The binder covered a mostly helical face of its target, a DUF4304 domain-containing protein from an unclassified Mesorhizobium. Acidic and basic side chains crowd this surface, interspersed with hydrophobic ones, and a few loop residues border it. The binder was an antibody Fv, a heavy-chain variable domain paired with a light-chain one.

Target sequence: MSMDKKELTYLLNDELSRYGFRKKSTTWYRDLQESLQVVDLQKSNFSNLFYANICCVPGGMSVDGLPTPKENKCPIRIRLDSAFPKNKIEIQKALDLDSKEITDDDRATMISIFLRELILPFLENLKDLKNIKHSIESGLLDNGMVYVSAKKFLGISI

Starting antibody: VH: EVKLVESGGGLVKPGGSLKLSCAASGFTVSSYKMSWVRQTADKRLEWVASISRRGIIAYSGSVKGRFTISRDIARNILYLQMSSLRSEDTAMYYCARGDIDYFPLDYWGQGTLVTVSA VL: DVVVTQTPLSLPVSLGDQASISCRSSQSEEYVFFSVLFEWYLQKPGQSPKLLIYKASNRASGVPDRFSGSGSGTDFTLKISRVEAEDLGVYYCFQNLRTPRTFGGGTKLEIK

All structures and binding effects described here were predicted by computation, and none was measured. Residues are numbered sequentially along each chain, not by an antibody scheme. Each mutant was compared with its parent, the best design up to that point.

## Light-chain E30P

Light-chain E30, in CDR-L1, only grazed the target's E90 and K93. With proline there, the binder was predicted to grip about as tightly as the parent. P30 still brushed E90, and the glutamate had probably been contributing too little to be missed. The parent was kept.

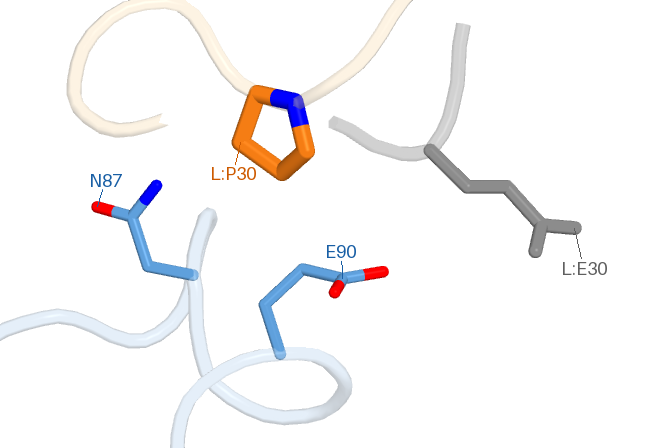
Light-chain E30P near the target's N87 and E90, with the old binder laid onto the new pose; in the close-ups, the old side chain is gray, the new one orange and the target's residues blue. These views use one predicted model apiece and draw its polar contacts as dashes; a bond that most other predictions lack is treated as absent in the text.

## Heavy-chain I100P and light-chain R101I

Heavy-chain I100, in CDR-H3, made a backbone hydrogen bond to the target's R116. Light-chain R101, in CDR-L3, formed salt bridges with the target's D105 and D106 and a hydrogen bond to T109. With proline and isoleucine in their places, predicted recognition was far poorer, and the pair was rejected.

No reliable pose emerged. Proline could have distorted the loop, and isoleucine cannot pair with aspartates, but the two effects could not be separated.

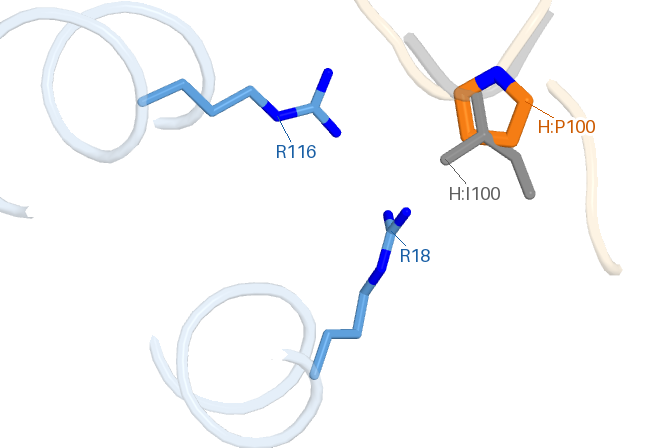
Heavy-chain I100P, shown with the target's R18 and R116.

## Light-chain Y31R

Light-chain Y31, in CDR-L1, lay against the target's E90 and hydrogen-bonded to it through the backbone. The modelled complex with arginine there was likely no different in strength from the parent's. R31 formed no salt bridge and hardly reached E90, while light-chain V32 gained contact with the target's N87, perhaps compensating. Tyrosine stayed.

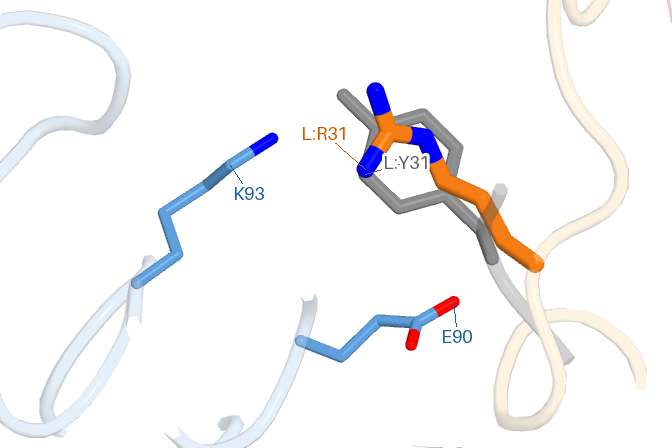
Light-chain Y31R beside the target's E90 and K93.

## Heavy-chain S50L

Heavy-chain S50, in CDR-H2, skimmed the target's D105. Changing it to leucine seemed not to matter for predicted binding. L50 rested against D105, and light-chain V32 against the target's E90. A hydrocarbon side chain presumably had little to offer a charged aspartate, and the mutation was set aside.

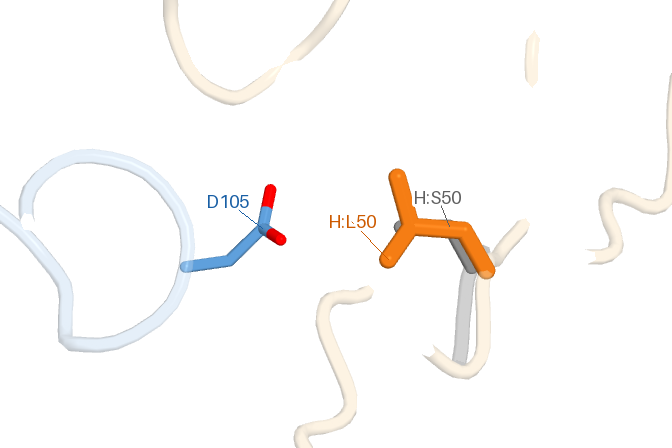
Heavy-chain S50L next to the target's D105.

## Heavy-chain Y102F and light-chain L97I

Heavy-chain Y102, in CDR-H3, leaned on the target's R116 and E117 and hydrogen-bonded to E117. Light-chain L97, in CDR-L3, lightly touched the target's D106, T109, M110 and I113. Once they became phenylalanine and isoleucine, the binder was predicted to grip more loosely.

Both new residues met the target's I113, and F102 remained against R116 and E117, but the hydrogen bond was gone. The missing hydroxyl is a plausible cause, though L97I may share the blame. Neither mutation was kept.

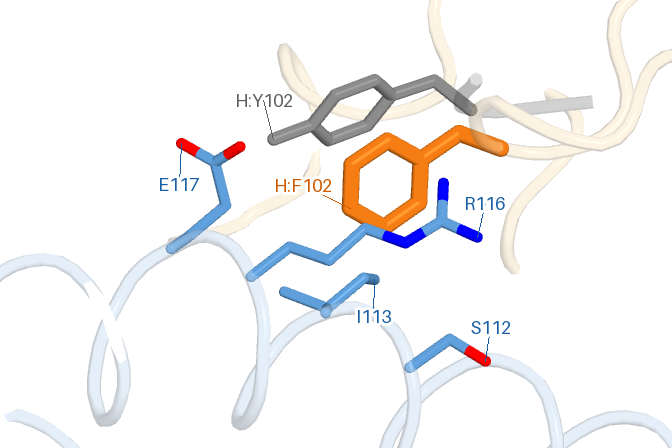
Heavy-chain Y102F among the target's S112, I113, R116 and E117.

## Light-chain F33L

Light-chain F33, in CDR-L1, sat against the target's N87 and a hydrophobic patch made of I113, F114 and L118. In the leucine mutant, predicted recognition was better.

L33 let go of N87 but kept the whole patch. Light-chain E30 gained a salt bridge to the target's K93, light-chain Y31 a hydrogen bond to the same lysine, and heavy-chain Y102 a contact with I113. The smaller side chain may have let the loop settle more closely while still covering the hydrophobic surface. This mutant became the parent.

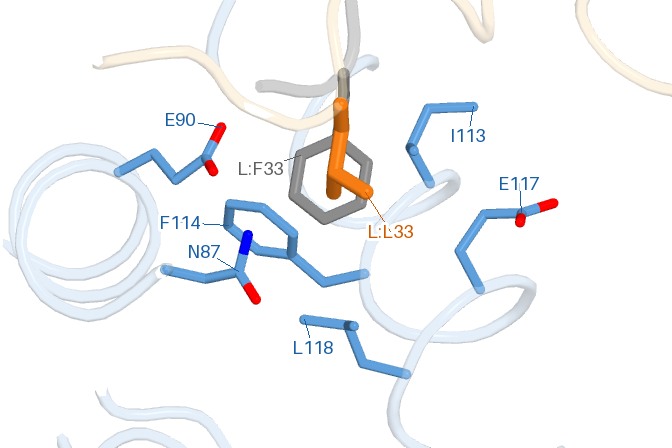
Light-chain F33L with the target's N87, E90, I113, F114, E117 and L118.

## Heavy-chain I100Q

Heavy-chain I100 held the target's R116 through a backbone hydrogen bond. With glutamine substituted, the computed complex was likely about as tight as the parent's. Q100 made the same bond, suggesting that the main chain did the work here. The parent was unchanged.

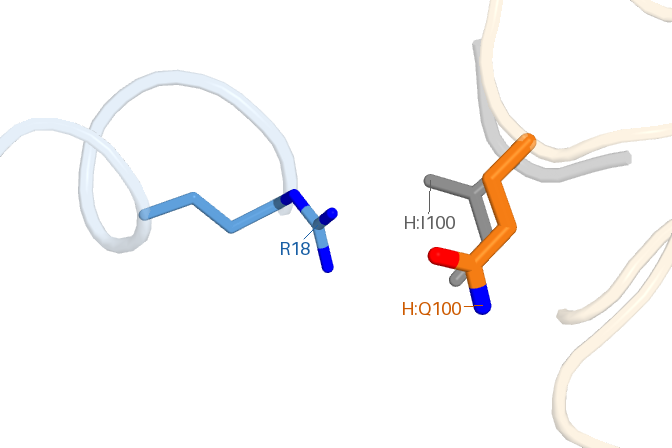
Heavy-chain I100Q near the target's R18.

## Heavy-chain I56S

Heavy-chain I56, in CDR-H2, nestled against the target's D104 and D105. Replacing it with serine seemed to hurt predicted binding. S56 only just reached D105, and light-chain R98 lost a hydrogen bond to the backbone of the target's E101. Even beside acidic residues, isoleucine's bulk apparently counted for more than a small polar group, so it was retained.

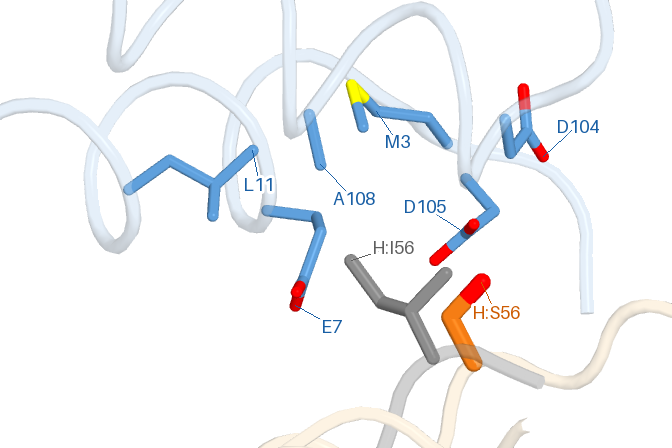
Heavy-chain I56S with the target's M3, E7, L11, D104, D105 and A108.

## Heavy-chain Y102W

Heavy-chain Y102 now lay across the target's I113, R116 and E117, still hydrogen-bonded to E117. With tryptophan there, the binder was expected to grip more loosely than the parent.

W102 covered the same residues without the hydrogen bond. CDR-L1 also shifted: light-chain L33 and F34 gained contacts, but V36 left the target's I113 and E117, and Y31 lost its bond to K93. Phenylalanine had lacked the E117 bond too, which points to tyrosine's hydroxyl as useful, although the larger ring may also have crowded its neighbours. Tyrosine remained.

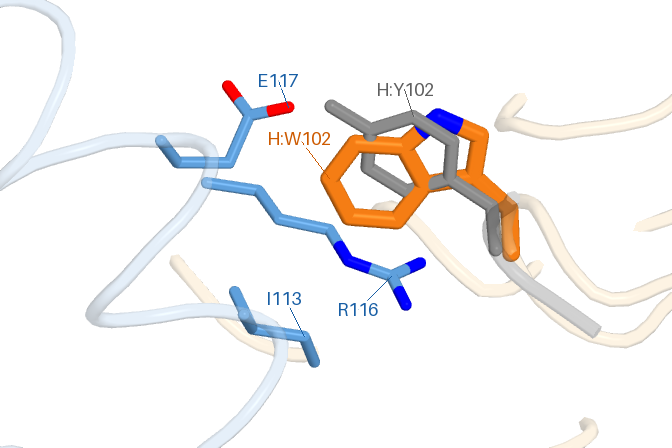
Heavy-chain Y102W against the target's I113, R116 and E117.

## Heavy-chain I100V

Valine was tried next at heavy-chain I100, whose backbone bonded to the target's R116. Predicted recognition was intact. V100 preserved the bond, as glutamine had, so the side chain again appeared to matter little. The mutation was not carried forward.

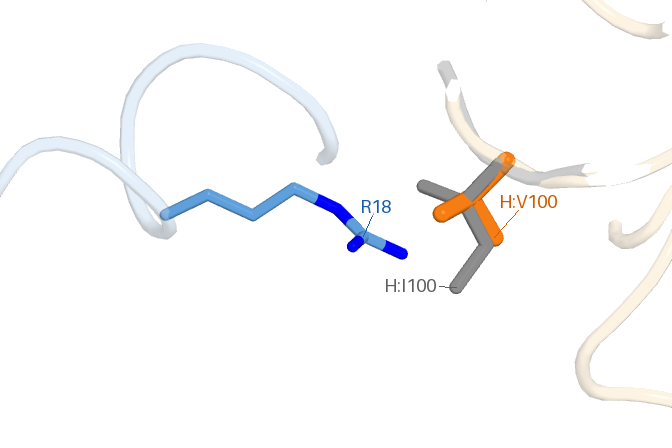
Heavy-chain I100V near the target's R18.

## Heavy-chain S52N and R54N

In CDR-H2, heavy-chain S52 had no lasting contact with the target, while heavy-chain R54 formed a salt bridge with the target's E7 and rested on Y10. With asparagine at both positions, the modelled complex was likely tighter than the parent's.

N52 brushed the target's D105 and A108. N54 gave up the salt bridge but lay against Y10 and L11 and hydrogen-bonded to D14. Farther off, light-chain L33 gained a backbone hydrogen bond to the target's E90 and light-chain F34 met M110, while light-chain V36 left E117. A short polar side chain may fit the target's first helix better than a long arginine, but neither mutation was tested alone. Both passed into the new parent.

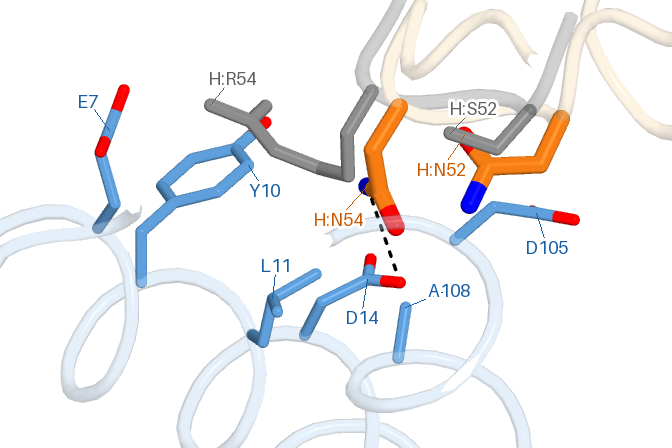
Heavy-chain R54N and S52N with the target's E7, Y10, L11, D14, D105 and A108.

## Light-chain R98L

Light-chain R98, in CDR-L3, made a salt bridge with the target's D106 and a hydrogen bond to the backbone of E101. Swapping it for leucine seemed to help predicted binding, and the mutant became the parent.

L98 made neither bond and merely grazed D106. Heavy-chain K33 gained a hydrogen bond to the target's T109 and light-chain V36 returned to E117, while contacts with the target's L11 and M110 were lost. These changes do not clearly explain the gain. Light-chain T99 and R101 already engaged D106, so the arginine may have been dispensable.

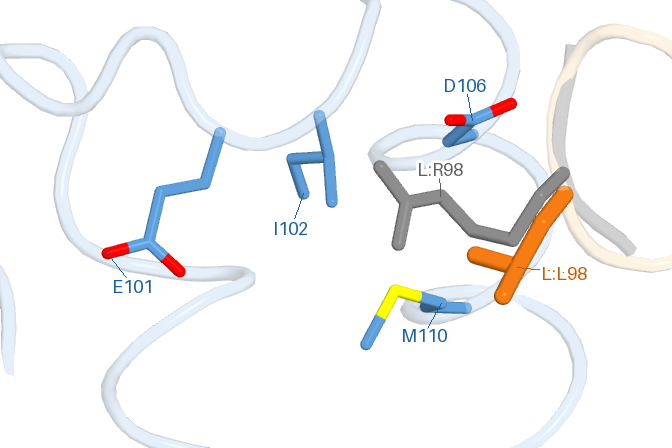
Light-chain R98L with the target's E101, I102, D106 and M110.

## Heavy-chain I56M and light-chain T99F

Heavy-chain I56 sat against the target's D104 and D105. Light-chain T99, in CDR-L3, hydrogen-bonded to the target's T103 and D106, with its backbone also bonding to D106. Once methionine and phenylalanine replaced them, the binder was predicted to grip far more loosely.

M56 traded D105 for A108. F99 still touched T103 and kept the backbone bond, but had no hydroxyl for the others. Heavy-chain K33 lost its links to the target's D105 and T109, and heavy-chain N54 its bond to D14. Either substitution could have upset this polar network, and both were discarded.

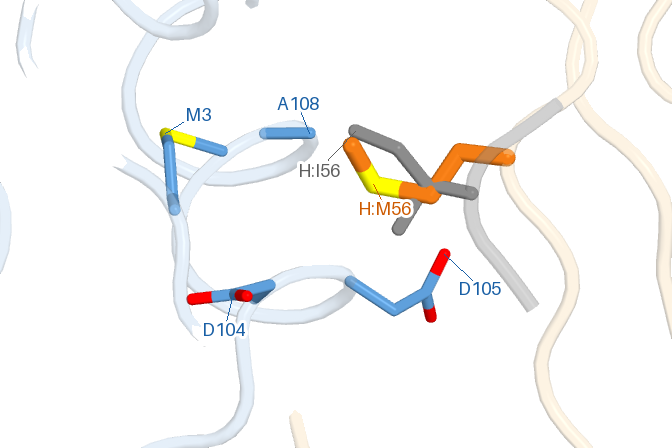
Heavy-chain I56M with the target's M3, D104, D105 and A108.

## Light-chain L33R and K55N

Light-chain L33 covered the target's I113, F114 and L118 and also touched E90, bonding to it through the backbone. Light-chain K55, in CDR-L2, formed a salt bridge with the target's E117. With arginine at 33 and asparagine at 55, predicted recognition was much poorer.

R33 abandoned the hydrophobic patch for the target's K86, and N55 made no stable contact. Heavy-chain Y102 also slipped off the target's I113 and R116. A charge is poorly suited to that patch, and a short neutral amide cannot replace a salt bridge, so both mutations may have contributed. The parent stood.

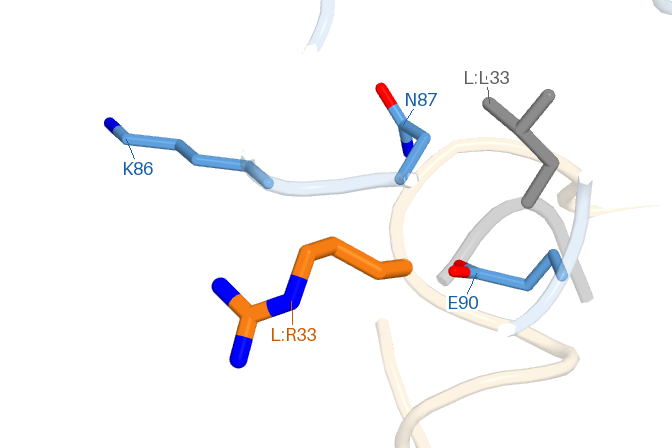
Light-chain L33R with the target's K86, N87 and E90, the old binder laid onto the new pose.

## Heavy-chain R53H

Heavy-chain R53, in CDR-H2, paired with the target's D14 but also lay near the like charges of R18 and R116. The modelled complex with histidine there was likely no tighter or looser than the parent's.

H53 touched D14 and hydrogen-bonded to it. However, heavy-chain N54 lost its own bond to D14, and heavy-chain D101 its salt bridge to the target's R116. Reduced repulsion may have balanced these losses. Arginine was kept.

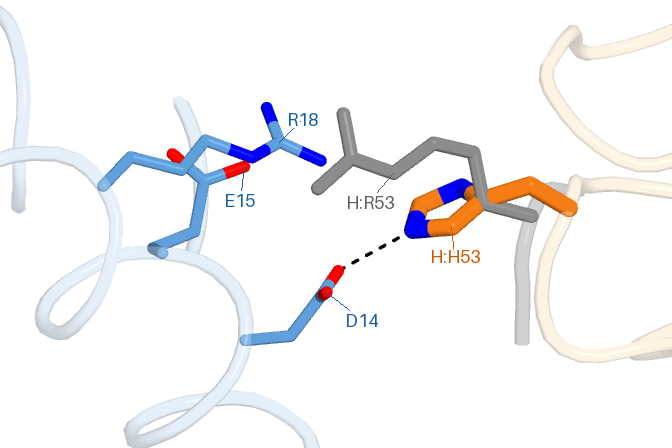
Heavy-chain R53H beside the target's D14, E15 and R18.

## Light-chain T99K

Light-chain T99 was hydrogen-bonded to the target's T103 and D106. Changing it to lysine seemed to hurt predicted binding severely, and the mutant was dropped.

Despite the nearby acids, K99 formed no salt bridge and scarcely touched D106. Heavy-chain D101 and light-chain E30 also lost their salt bridges to the target's R116 and K93, respectively. Together with the phenylalanine mutant, this suggests a site that needs a compact hydrogen-bonding side chain more than a complementary charge.

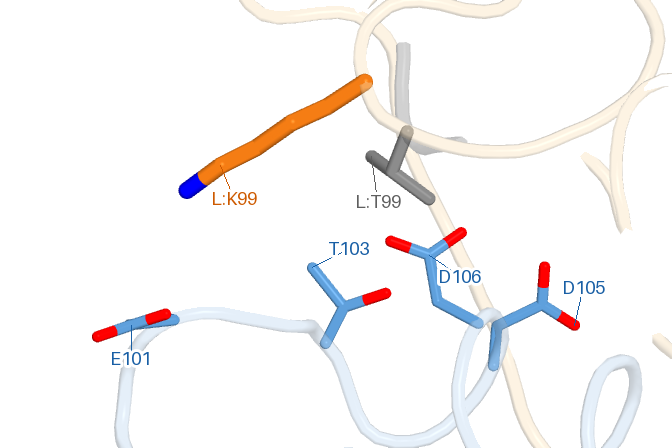
Light-chain T99K with the target's E101, T103, D105 and D106.

## Light-chain L37M and L97N

Light-chain L37, in CDR-L1, pressed against the target's I113, and light-chain L97 skirted D106, T109 and M110. With methionine at 37 and asparagine at 97, the binder was predicted to grip much more loosely.

M37 touched both T109 and I113, while N97 only brushed D106. Light-chain V36 left I113, heavy-chain K33 lost its bond to T109, and heavy-chain D101 its salt bridge to R116. The leucines may have supported the shape of the loops, but the contacts do not show which mattered more. Both were retained.

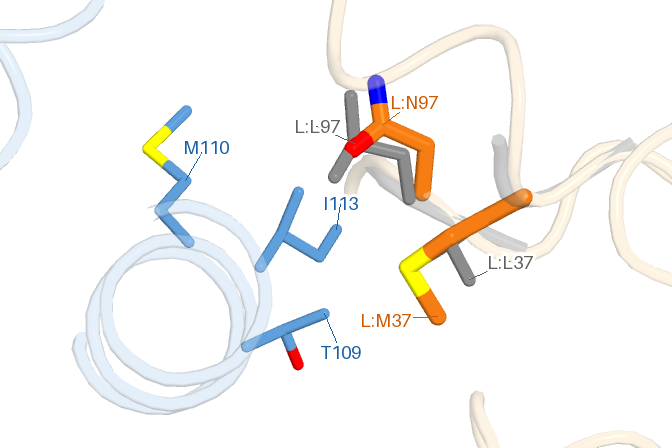
Light-chain L37M and L97N with the target's T109, M110 and I113.

## The overall best design

The best design carried light-chain F33L and R98L with heavy-chain S52N and R54N. It was predicted to bind far better than the starting antibody, with a confidently modelled interface.

Final antibody: VH: EVKLVESGGGLVKPGGSLKLSCAASGFTVSSYKMSWVRQTADKRLEWVASINRNGIIAYSGSVKGRFTISRDIARNILYLQMSSLRSEDTAMYYCARGDIDYFPLDYWGQGTLVTVSA VL: DVVVTQTPLSLPVSLGDQASISCRSSQSEEYVLFSVLFEWYLQKPGQSPKLLIYKASNRASGVPDRFSGSGSGTDFTLKISRVEAEDLGVYYCFQNLLTPRTFGGGTKLEIK

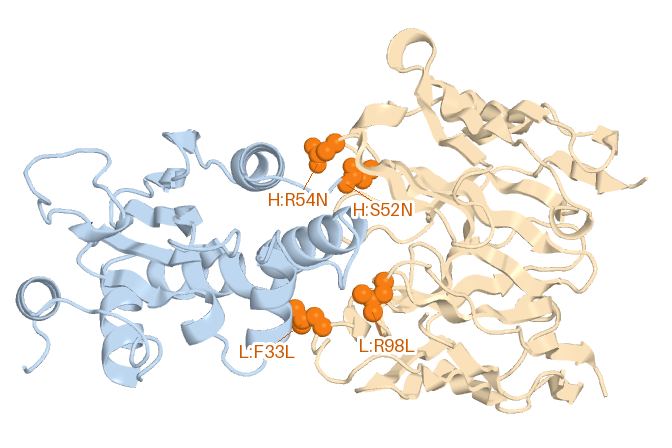
The whole final complex, with the target pale blue, the binder pale orange and the side chains that differ from the start as orange spheres.

## What this target wants from a binder

The predictions favor hydrophobic cover for the target's I113, F114 and L118, with leucine preferred over phenylalanine at light-chain 33 and light-chain V36 and L37 alongside. At the edge of that patch, they favor a tyrosine at heavy-chain 102 that can hydrogen-bond to the target's E117. The best model also paired E117 with light-chain K55, the target's R116 with heavy-chain D101, and its K93 with light-chain E30 and Y31.

Around the target's T103, D105, D106 and T109, the predictions favor a well-placed polar network: threonine at light-chain 99, supported by light-chain R101 and heavy-chain K33, although those basic residues were never changed alone. Heavy-chain 56 did better with isoleucine's bulk than with serine. Near the target's D14, asparagines at heavy-chain 52 and 54 were favored as a pair, while heavy-chain 53 accepted arginine or histidine. Heavy-chain 100 tolerated glutamine or valine, both of which kept its backbone bond.

The predictions argue against long or bulky residues at light-chain 99, rings that lose the hydrogen bond at heavy-chain 102 and, less certainly, charge on the hydrophobic patch. They also warn against adding positive charge simply because an acid is close. Arginine at light-chain 31 brought no gain, lysine at light-chain 99 was predicted to weaken binding sharply, and two of the favored mutations removed an arginine.